# Mutating a nanobody against the probable transcriptional regulator ycf27

Target, ycf27 from Cyanobacteriota: MSKSSFLILIAEDDSRTRQALINSVSAAGYKVIPAVDGQAALERFNAAAGTIDLIILDVLMPRMDGLQVCQIIRETSDVPIIIATVLGSSADRVTGLEMGANDYIVKPFSTKELIARIRSILRRVPSPNASSADRDENEPSSSTCQSPGSQIIKIGQLTIDPVTRKAYRGSHQLRLTEIEFRLIELLANRPGHIFSRGEILQDLWGYDASSAADTKTVDVHISRLRIKLDDHTKDPEFIVTIRGRGYMFLVQK

Starting nanobody, numbered sequentially rather than by an antibody scheme: QVQLVESGGGLVQAGGSLRLSCTASGRTSSIVLMAWFRQAPGKERDRVSAIYALSGYTWYHDSVKGRFTISRDNAKNTVYLQMNSLKPEDTAVYYCAALLRTAGGYYRRDYYWGQGTQVTVSS

Folding the sequences together gives this model.
Amino acid sequence: MSKSSFLILIAEDDSRTRQALINSVSAAGYKVIPAVDGQAALERFNAAAGTIDLIILDVLMPRMDGLQVCQIIRETSDVPIIIATVLGSSADRVTGLEMGANDYIVKPFSTKELIARIRSILRRVPSPNASSADRDENEPSSSTCQSPGSQIIKIGQLTIDPVTRKAYRGSHQLRLTEIEFRLIELLANRPGHIFSRGEILQDLWGYDASSAADTKTVDVHISRLRIKLDDHTKDPEFIVTIRGRGYMFLVQK
Amino acid sequence: QVQLVESGGGLVQAGGSLRLSCTASGRTSSIVLMAWFRQAPGKERDRVSAIYALSGYTWYHDSVKGRFTISRDNAKNTVYLQMNSLKPEDTAVYYCAALLRTAGGYYRRDYYWGQGTQVTVSS
């Protein structure tokens, strides 16, 4: 049975760079919709009626830059967004993440680096009747320690199904991005354990923190997850911040 | 819960114009997007235009681009569809639709729908 092909929207105004991205991403087995500027990206996104699985946005585009596109898309969608930027400062990367991007990549970047970030965001666990047709060949021993063939996680009203990659509060399905799902899965598997931001980065994005901007990625996604769990109040039910140390999933009574 | 009431439909000659209105009531502050759909007899309901509540970004299906204009009046909680240069192919029931932000994030992709208003374009 063929695996489903992910559909990736790529917005880049430079024609050579855009074609190189199309070629690289297509060669990795993804379907690509190109966009020549920010306006075209929004038009393609709306026309695709929710079928786009990931968006790659160049920041520096004339008229409507990638940050504006990201902000508009986030009004109605949680689709994964990677910001591609020549601007390497930590402030620029934090700005992209605060506008709602899932990750960033600094130009120039290698094909291997881009594909690794795409796979990290789109990674899913094998279904019960399949051994994992979606595994990346360059990720040896991936996911064996967190095998999704494990059991459903039930903590209070929260249900996390690693096979279907769906989460519920009571009978009500939560609409989590893949990063948000992996985040709650990580935390909920070890209630009471304080995960540092560095541990979370390593587990979810596969890299060590190199700056404050890298660790802020974790804070942004925790914040988004808390909103979706209805858990962003003073007295959180699930996720608590341990000041100076990281994040912990509360042990349920 | 949002209630949507359309008006402005009717019969018009080809090349003519109509302006549809949709007034929203109820939990209007939760609306993130308003849209117009149309459904011709025997066909599926298709989205023809949308307007984002916060940014005001507008989108048009290729078949109506340049002829239709979506706009809104926030004080009246009303969205308009100005339809110019109408063609017989535009004949359909036009529906106002709204997407709402739900508690816990983007929980639903289901639209809230109006009752629809008939637009008939005769040659």

Every structure and every verdict on binding here came from computation, not measurement.

## Round 1: Tyr107→His

With Tyr107→His in CDR3, the modelled interface improved, giving a new running best. The tyrosine had rested against target Gln173 and hydrogen-bonded to its backbone. In a shifted pose, histidine instead bonded to the target's Gly50 backbone and Asp53, while binder Tyr106 gained contact with target Val79 and Pro80. A compact ring able to donate and accept hydrogen bonds plausibly suited these loop residues.

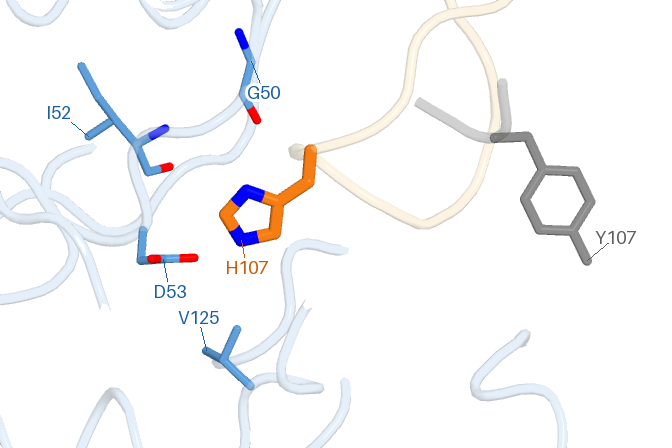
Tyr107→His near target Gly50 and Asp53, with the old binder overlaid on the new pose (old side chain gray, new orange, target blue). In every panel, a dashed line is a polar contact in that particular model; some don't hold up in repeat predictions, and the text doesn't count them.

## Round 2: Tyr52→Phe + Leu99→Ser + His107→Tyr

This combination was strongly disfavored by the calculation, which found no reliable binding arrangement. In CDR2, Tyr52 had hydrogen-bonded to target Asn46 and nestled among the helical residues Ile72, Glu75 and Thr76. In CDR3, Leu99 had only grazed target Thr76, while the reversion at 107 removed the histidine bonded to Gly50 and Asp53. Any of these changes could have contributed.

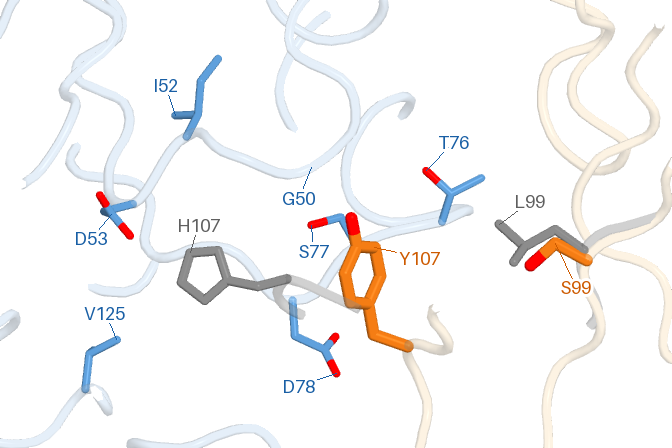
His107→Tyr + Leu99→Ser on the earlier pose, with target Gly50, Asp53 and Thr76.

## Round 3: Tyr52→Phe

Alone, Tyr52→Phe was predicted to destabilize the complex severely, leaving its geometry uncertain. Phenylalanine keeps the aromatic ring and lacks only the hydroxyl, so the hydrogen bond to target Asn46 probably anchored the interface. This mutation could have sufficed to explain round 2.

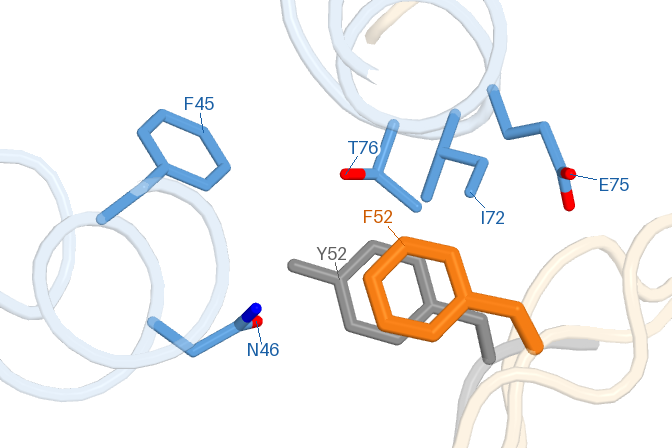
Tyr52→Phe among target Asn46, Ile72, Glu75 and Thr76.

## Round 4: Arg101→Tyr + Tyr106→Ala

The CDR3 pair came out far behind in the prediction, with no dependable pose. Arg101 had lain against target Arg175, so replacing it removed a meeting of like charges. However, alanine gave up the ring that had covered target Asp78, Val79, Pro80 and Val125. The two effects could not be separated.

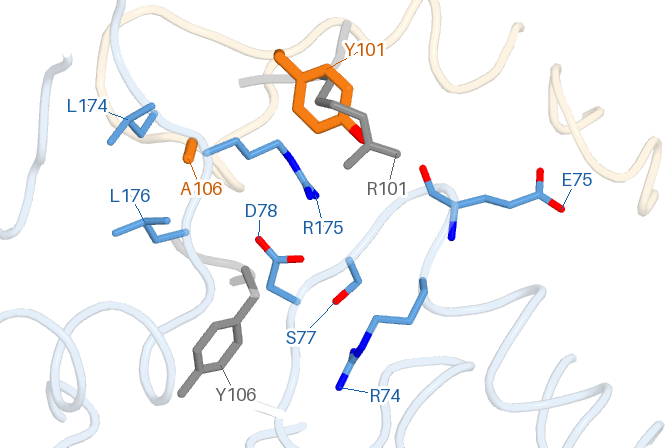
Arg101→Tyr + Tyr106→Ala on the earlier pose, with target Ser77, Asp78 and Arg175.

## Round 5: Leu54→Gly + Ser55→Ile + Tyr106→Phe

The modelled interface deteriorated sharply under these mutations and could not be placed with confidence. CDR2 residues Leu54 and Ser55 had both gripped target Glu75 through backbone hydrogen bonds, with serine adding another from its side chain. Isoleucine cannot supply that bond, and glycine may have loosened the loop. Position 106 kept its ring but lost its hydroxyl, so the cause remained ambiguous.

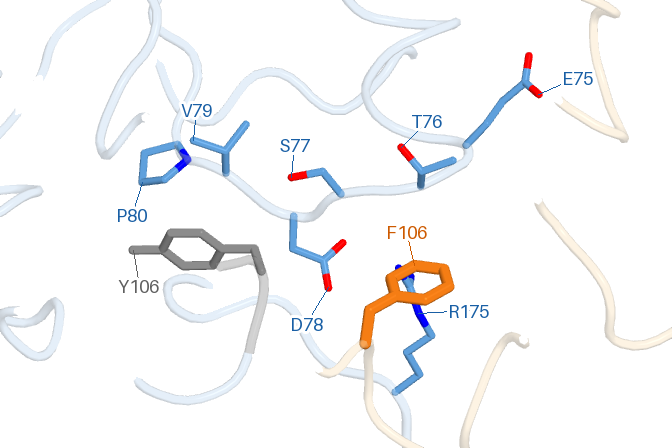
Tyr106→Phe on the earlier pose, with target Ser77, Asp78, Val79 and Pro80.

## Round 6: Leu33→Asn + Leu54→Tyr + Tyr106→Gln

This variant underperformed badly in silico, yielding no trustworthy complex. Leu33 in CDR1 had leaned on target Thr76, Leu54 on Glu75, and Tyr106 on the loop around Asp78. Two of these side chains became polar amides and the other a bulky ring, with no way to single one out.

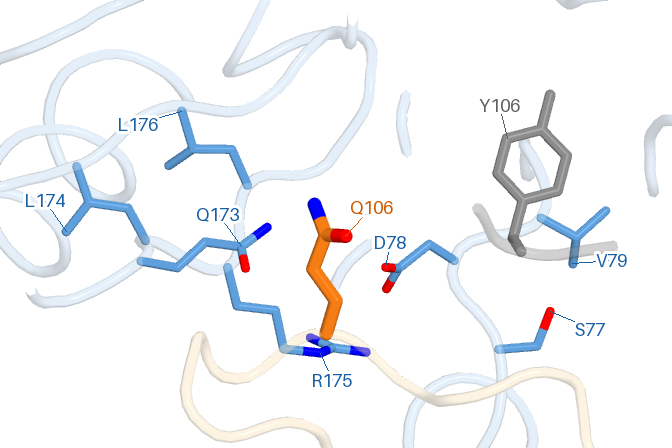
Tyr106→Gln on the earlier pose, with target Ser77, Asp78 and Val79.

## Round 7: Leu33→Glu + Tyr106→Gly

Together, Leu33→Glu + Tyr106→Gly outperformed the running best in silico and were carried forward. Both positions withdrew, with Glu33 only brushing target Thr76 and Gly106 only brushing Asp78. The pose moved, and binder Tyr52 gained a hydrogen bond to Thr76 while losing its packing against Asn46. Binder His107 lost its bond to target Gly50 and its packing against Asp53.

Perhaps a flexible glycine let the nanobody settle differently, though neither mutation was tested alone. The ring at 106 was evidently dispensable in this setting.

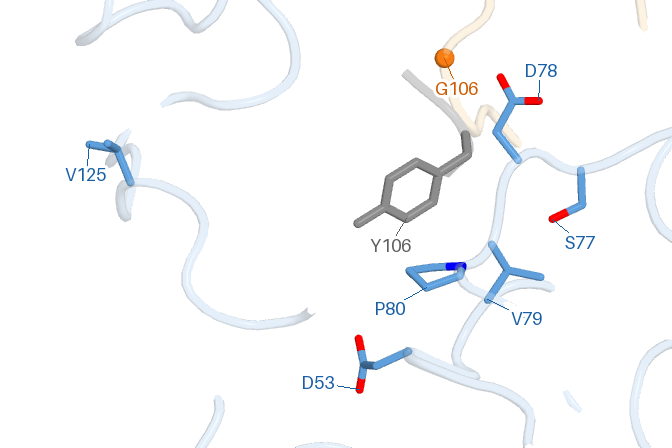
Tyr106→Gly beside target Ser77, Asp78, Val79 and Pro80.

## Round 8: Leu54→Phe

Leu54→Phe in CDR2 was disfavored by the calculation. Like leucine, phenylalanine lay against target Glu75 and kept the backbone hydrogen bond, although the pose shifted. The contacts did not explain the decline, but a rigid ring may have fitted poorly beside this acidic helix residue.

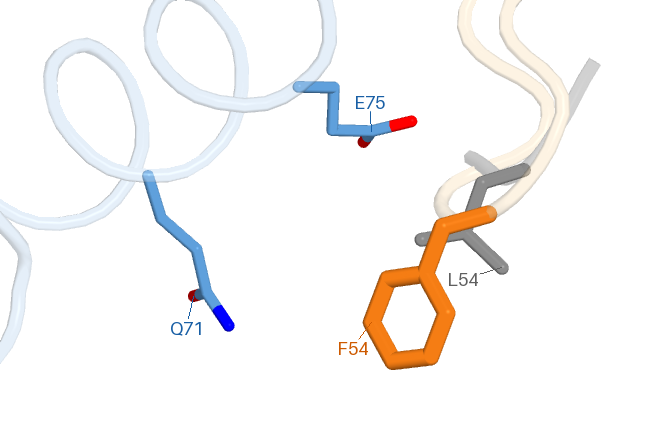
Leu54→Phe next to target Gln71 and Glu75.

## Round 9: Gly106→Ser + Arg109→Gly

These CDR3 mutations were predicted to destabilize the complex. Position 106 traded a faint contact with target Asp78 for one with Thr76, and position 109 lost its light touch on Phe45, Ala49 and Gly50. In the altered pose, binder Arg101 bonded to the target's Arg74 backbone but also pressed against Arg175, where charge repulsion may have offset the gain.

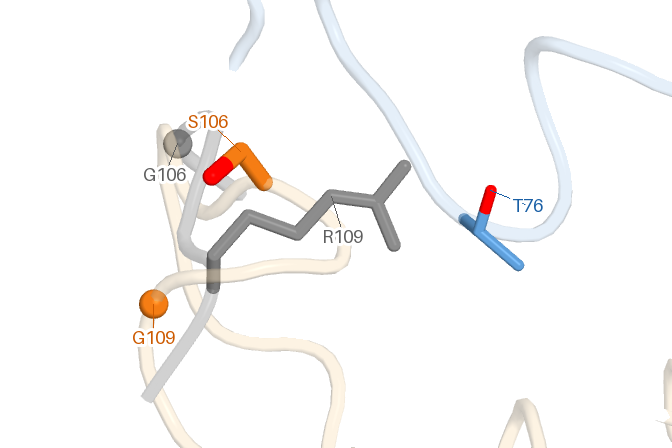
Gly106→Ser + Arg109→Gly with target Thr76, the old binder overlaid on the new pose.

## Round 10: Tyr52→Phe + Tyr57→Phe + Arg108→Ser

The trio fell far behind the running best in the prediction, without a credible docking arrangement. Tyr52 had by then been hydrogen-bonding to both target Asn46 and Thr76, making its hydroxyl the likeliest loss to matter. Tyr57 in CDR2 had lain against target Leu42 and Ile72, while Arg108 in CDR3 had made no lasting contact.

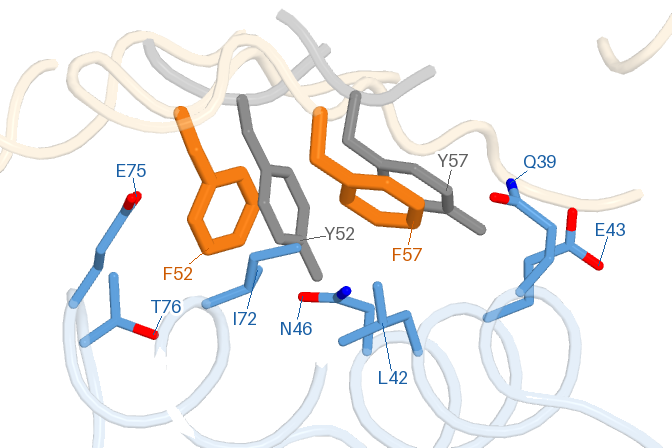
Tyr52→Phe + Tyr57→Phe with target Leu42, Asn46, Ile72 and Thr76.

## Round 11: Tyr52→Phe + Leu54→Pro + Tyr57→Arg

With these CDR2 mutations, the modelled interface deteriorated drastically and no pose was convincing. Besides the missing hydroxyl at 52, proline removed the backbone NH that may have bonded to target Glu75. Arginine also brought charge to the hydrophobic patch of target Leu42 and Ile72. Round 3 suggested that Tyr52→Phe alone could account for the result.

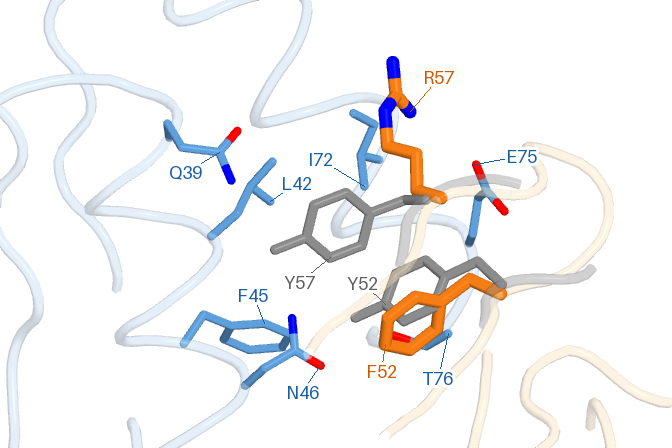
Tyr52→Phe + Tyr57→Arg on the earlier pose, with target Leu42, Asn46 and Ile72.

## Round 12: Leu54→Lys + Tyr57→Phe + Arg101→Pro

The calculation favored this set, which became the running best. Lys54 preserved the backbone bond and packing with target Glu75, adding a complementary charge, though no salt bridge appeared. Phe57 still covered target Leu42 and Ile72, a patch suited to a nonpolar ring.

Arg101 had been skimming target Arg74 and Glu75, whereas uncharged Pro101 settled against Arg175. Binder Tyr52 also regained its packing against target Asn46. The credit belonged to the set as a whole.

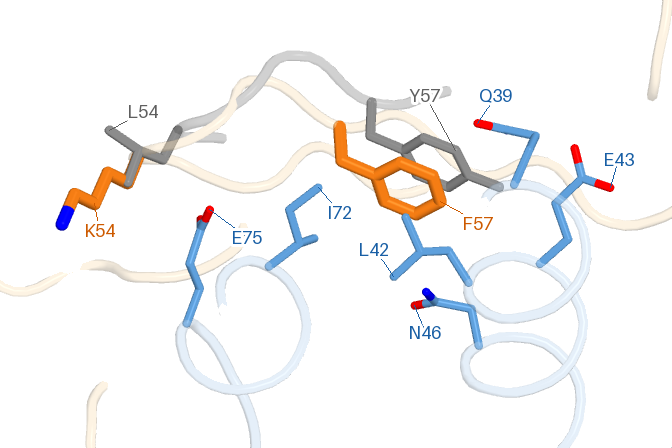
Leu54→Lys + Tyr57→Phe with target Leu42, Ile72 and Glu75.

## Round 13: Val32→Trp + Trp59→Thr

A large destabilization was predicted for this pair, and the binding mode was unresolved. Trp59 in CDR2 had spread across target Glu43, Asn46 and Ala47 and hydrogen-bonded to the Glu43 backbone. Threonine is probably too small to cover that stretch of helix. Tryptophan at 32 in CDR1 may also have crowded target Thr76, where valine had fitted.

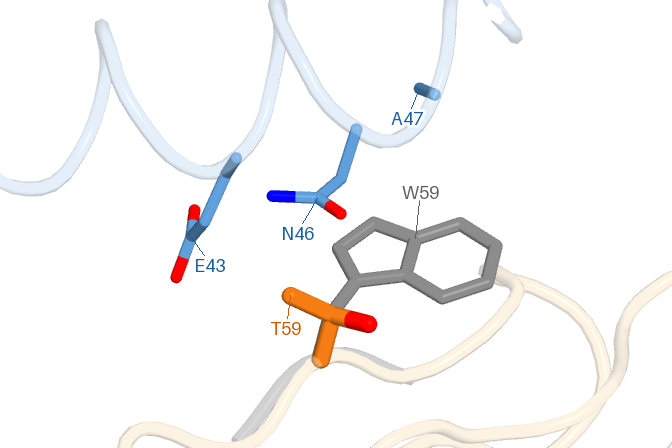
Trp59→Thr on the earlier pose, with target Glu43, Asn46 and Ala47.

## Round 14: Pro101→Ser

Pro101→Ser came out about level in the prediction, so proline stayed. Serine made only glancing contact with target Arg175, where proline had fitted closely. Neither that packing nor proline's rigidity therefore seemed essential at this CDR3 position.

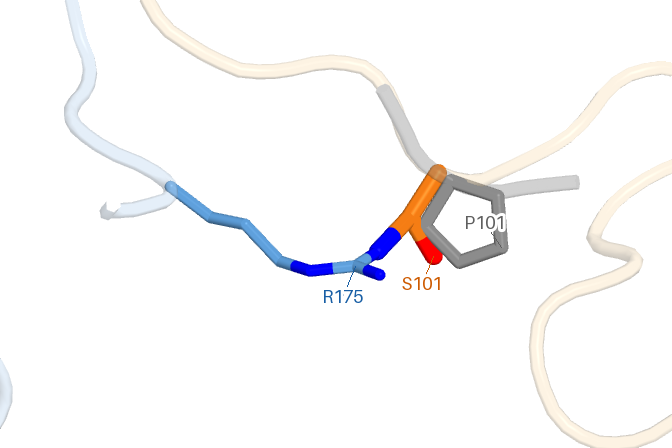
Pro101→Ser beside target Arg175.

## Round 15: Trp59→Lys + Pro101→Trp + Thr102→Asp

In silico, this design underperformed by a wide margin and had no well-defined pose. Lysine could in principle pair with target Glu43, but it lacks the broad indole face that had covered the helix. In CDR3, Pro101 had met target Arg175 and Thr102 had just reached it, so added bulk and charge there may also have mattered.

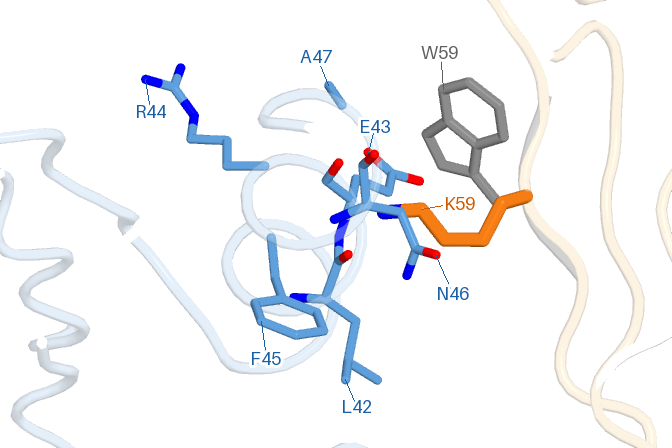
Trp59→Lys on the earlier pose, with target Glu43, Asn46 and Ala47.

## Round 16: Val32→Ile + Ala53→Asn + Ser55→Leu

These mutations were heavily disfavored, with the calculation unable to place the nanobody reliably. Val32 had rested on target Thr76, and Ala53 in CDR2 had grazed Glu75. Both grew larger, while leucine removed the Ser55 hydroxyl bonded to Glu75. That loss echoed round 5, although neither round isolated it.

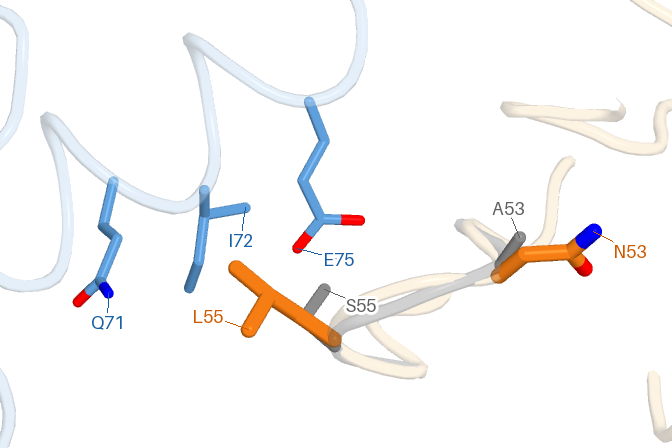
Ala53→Asn + Ser55→Leu on the earlier pose, with target Gln71, Ile72 and Glu75.

## The overall best design

The round 12 design came out far ahead of the start, with a confidently predicted interface. It carried Leu33→Glu + Leu54→Lys + Tyr57→Phe + Arg101→Pro + Tyr106→Gly + His at 107 in place of tyrosine.

Final sequence: QVQLVESGGGLVQAGGSLRLSCTASGRTSSIVEMAWFRQAPGKERDRVSAIYAKSGFTWYHDSVKGRFTISRDNAKNTVYLQMNSLKPEDTAVYYCAALLPTAGGGHRRDYYWGQGTQVTVSS

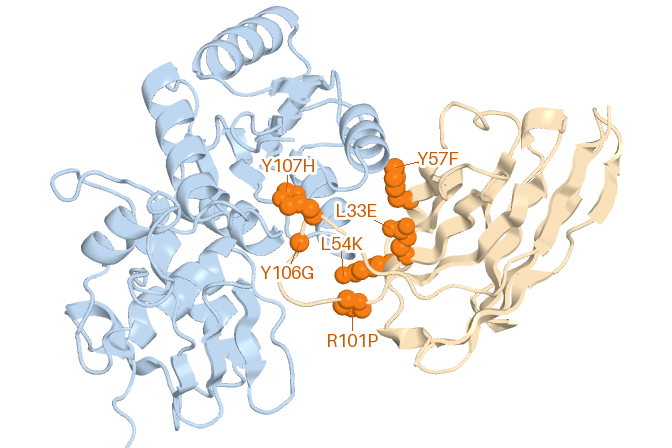
The final complex, with the target pale blue, the nanobody pale orange and the mutated side chains as orange spheres.

## What this target wants from a binder

The predictions favored CDR2 seated on the target helices bearing Leu42 to Ala47 and Ile72 to Thr76. The clearest requirement was binder Tyr52, hydrogen-bonded to target Asn46 and Thr76, with framework Arg47 also bonding to Asn46. Evidence from combined mutations supported serine at 55 and lysine at 54 facing target Glu75, an aromatic ring at 57 over Leu42 and Ile72, tryptophan at 59 across Glu43 and Ala47, and a compact valine at 32 against Thr76.

In CDR3, the calculation favored histidine at 107 near target Gly50 and, alongside Glu33, glycine at 106. A small, uncharged residue served at 101 near target Arg175.

Phenylalanine at 52 or 54 was disfavored even alone. Hydrophobic replacements for Ser55 and loss of Trp59 also looked worth avoiding, though they were only modelled together with other mutations.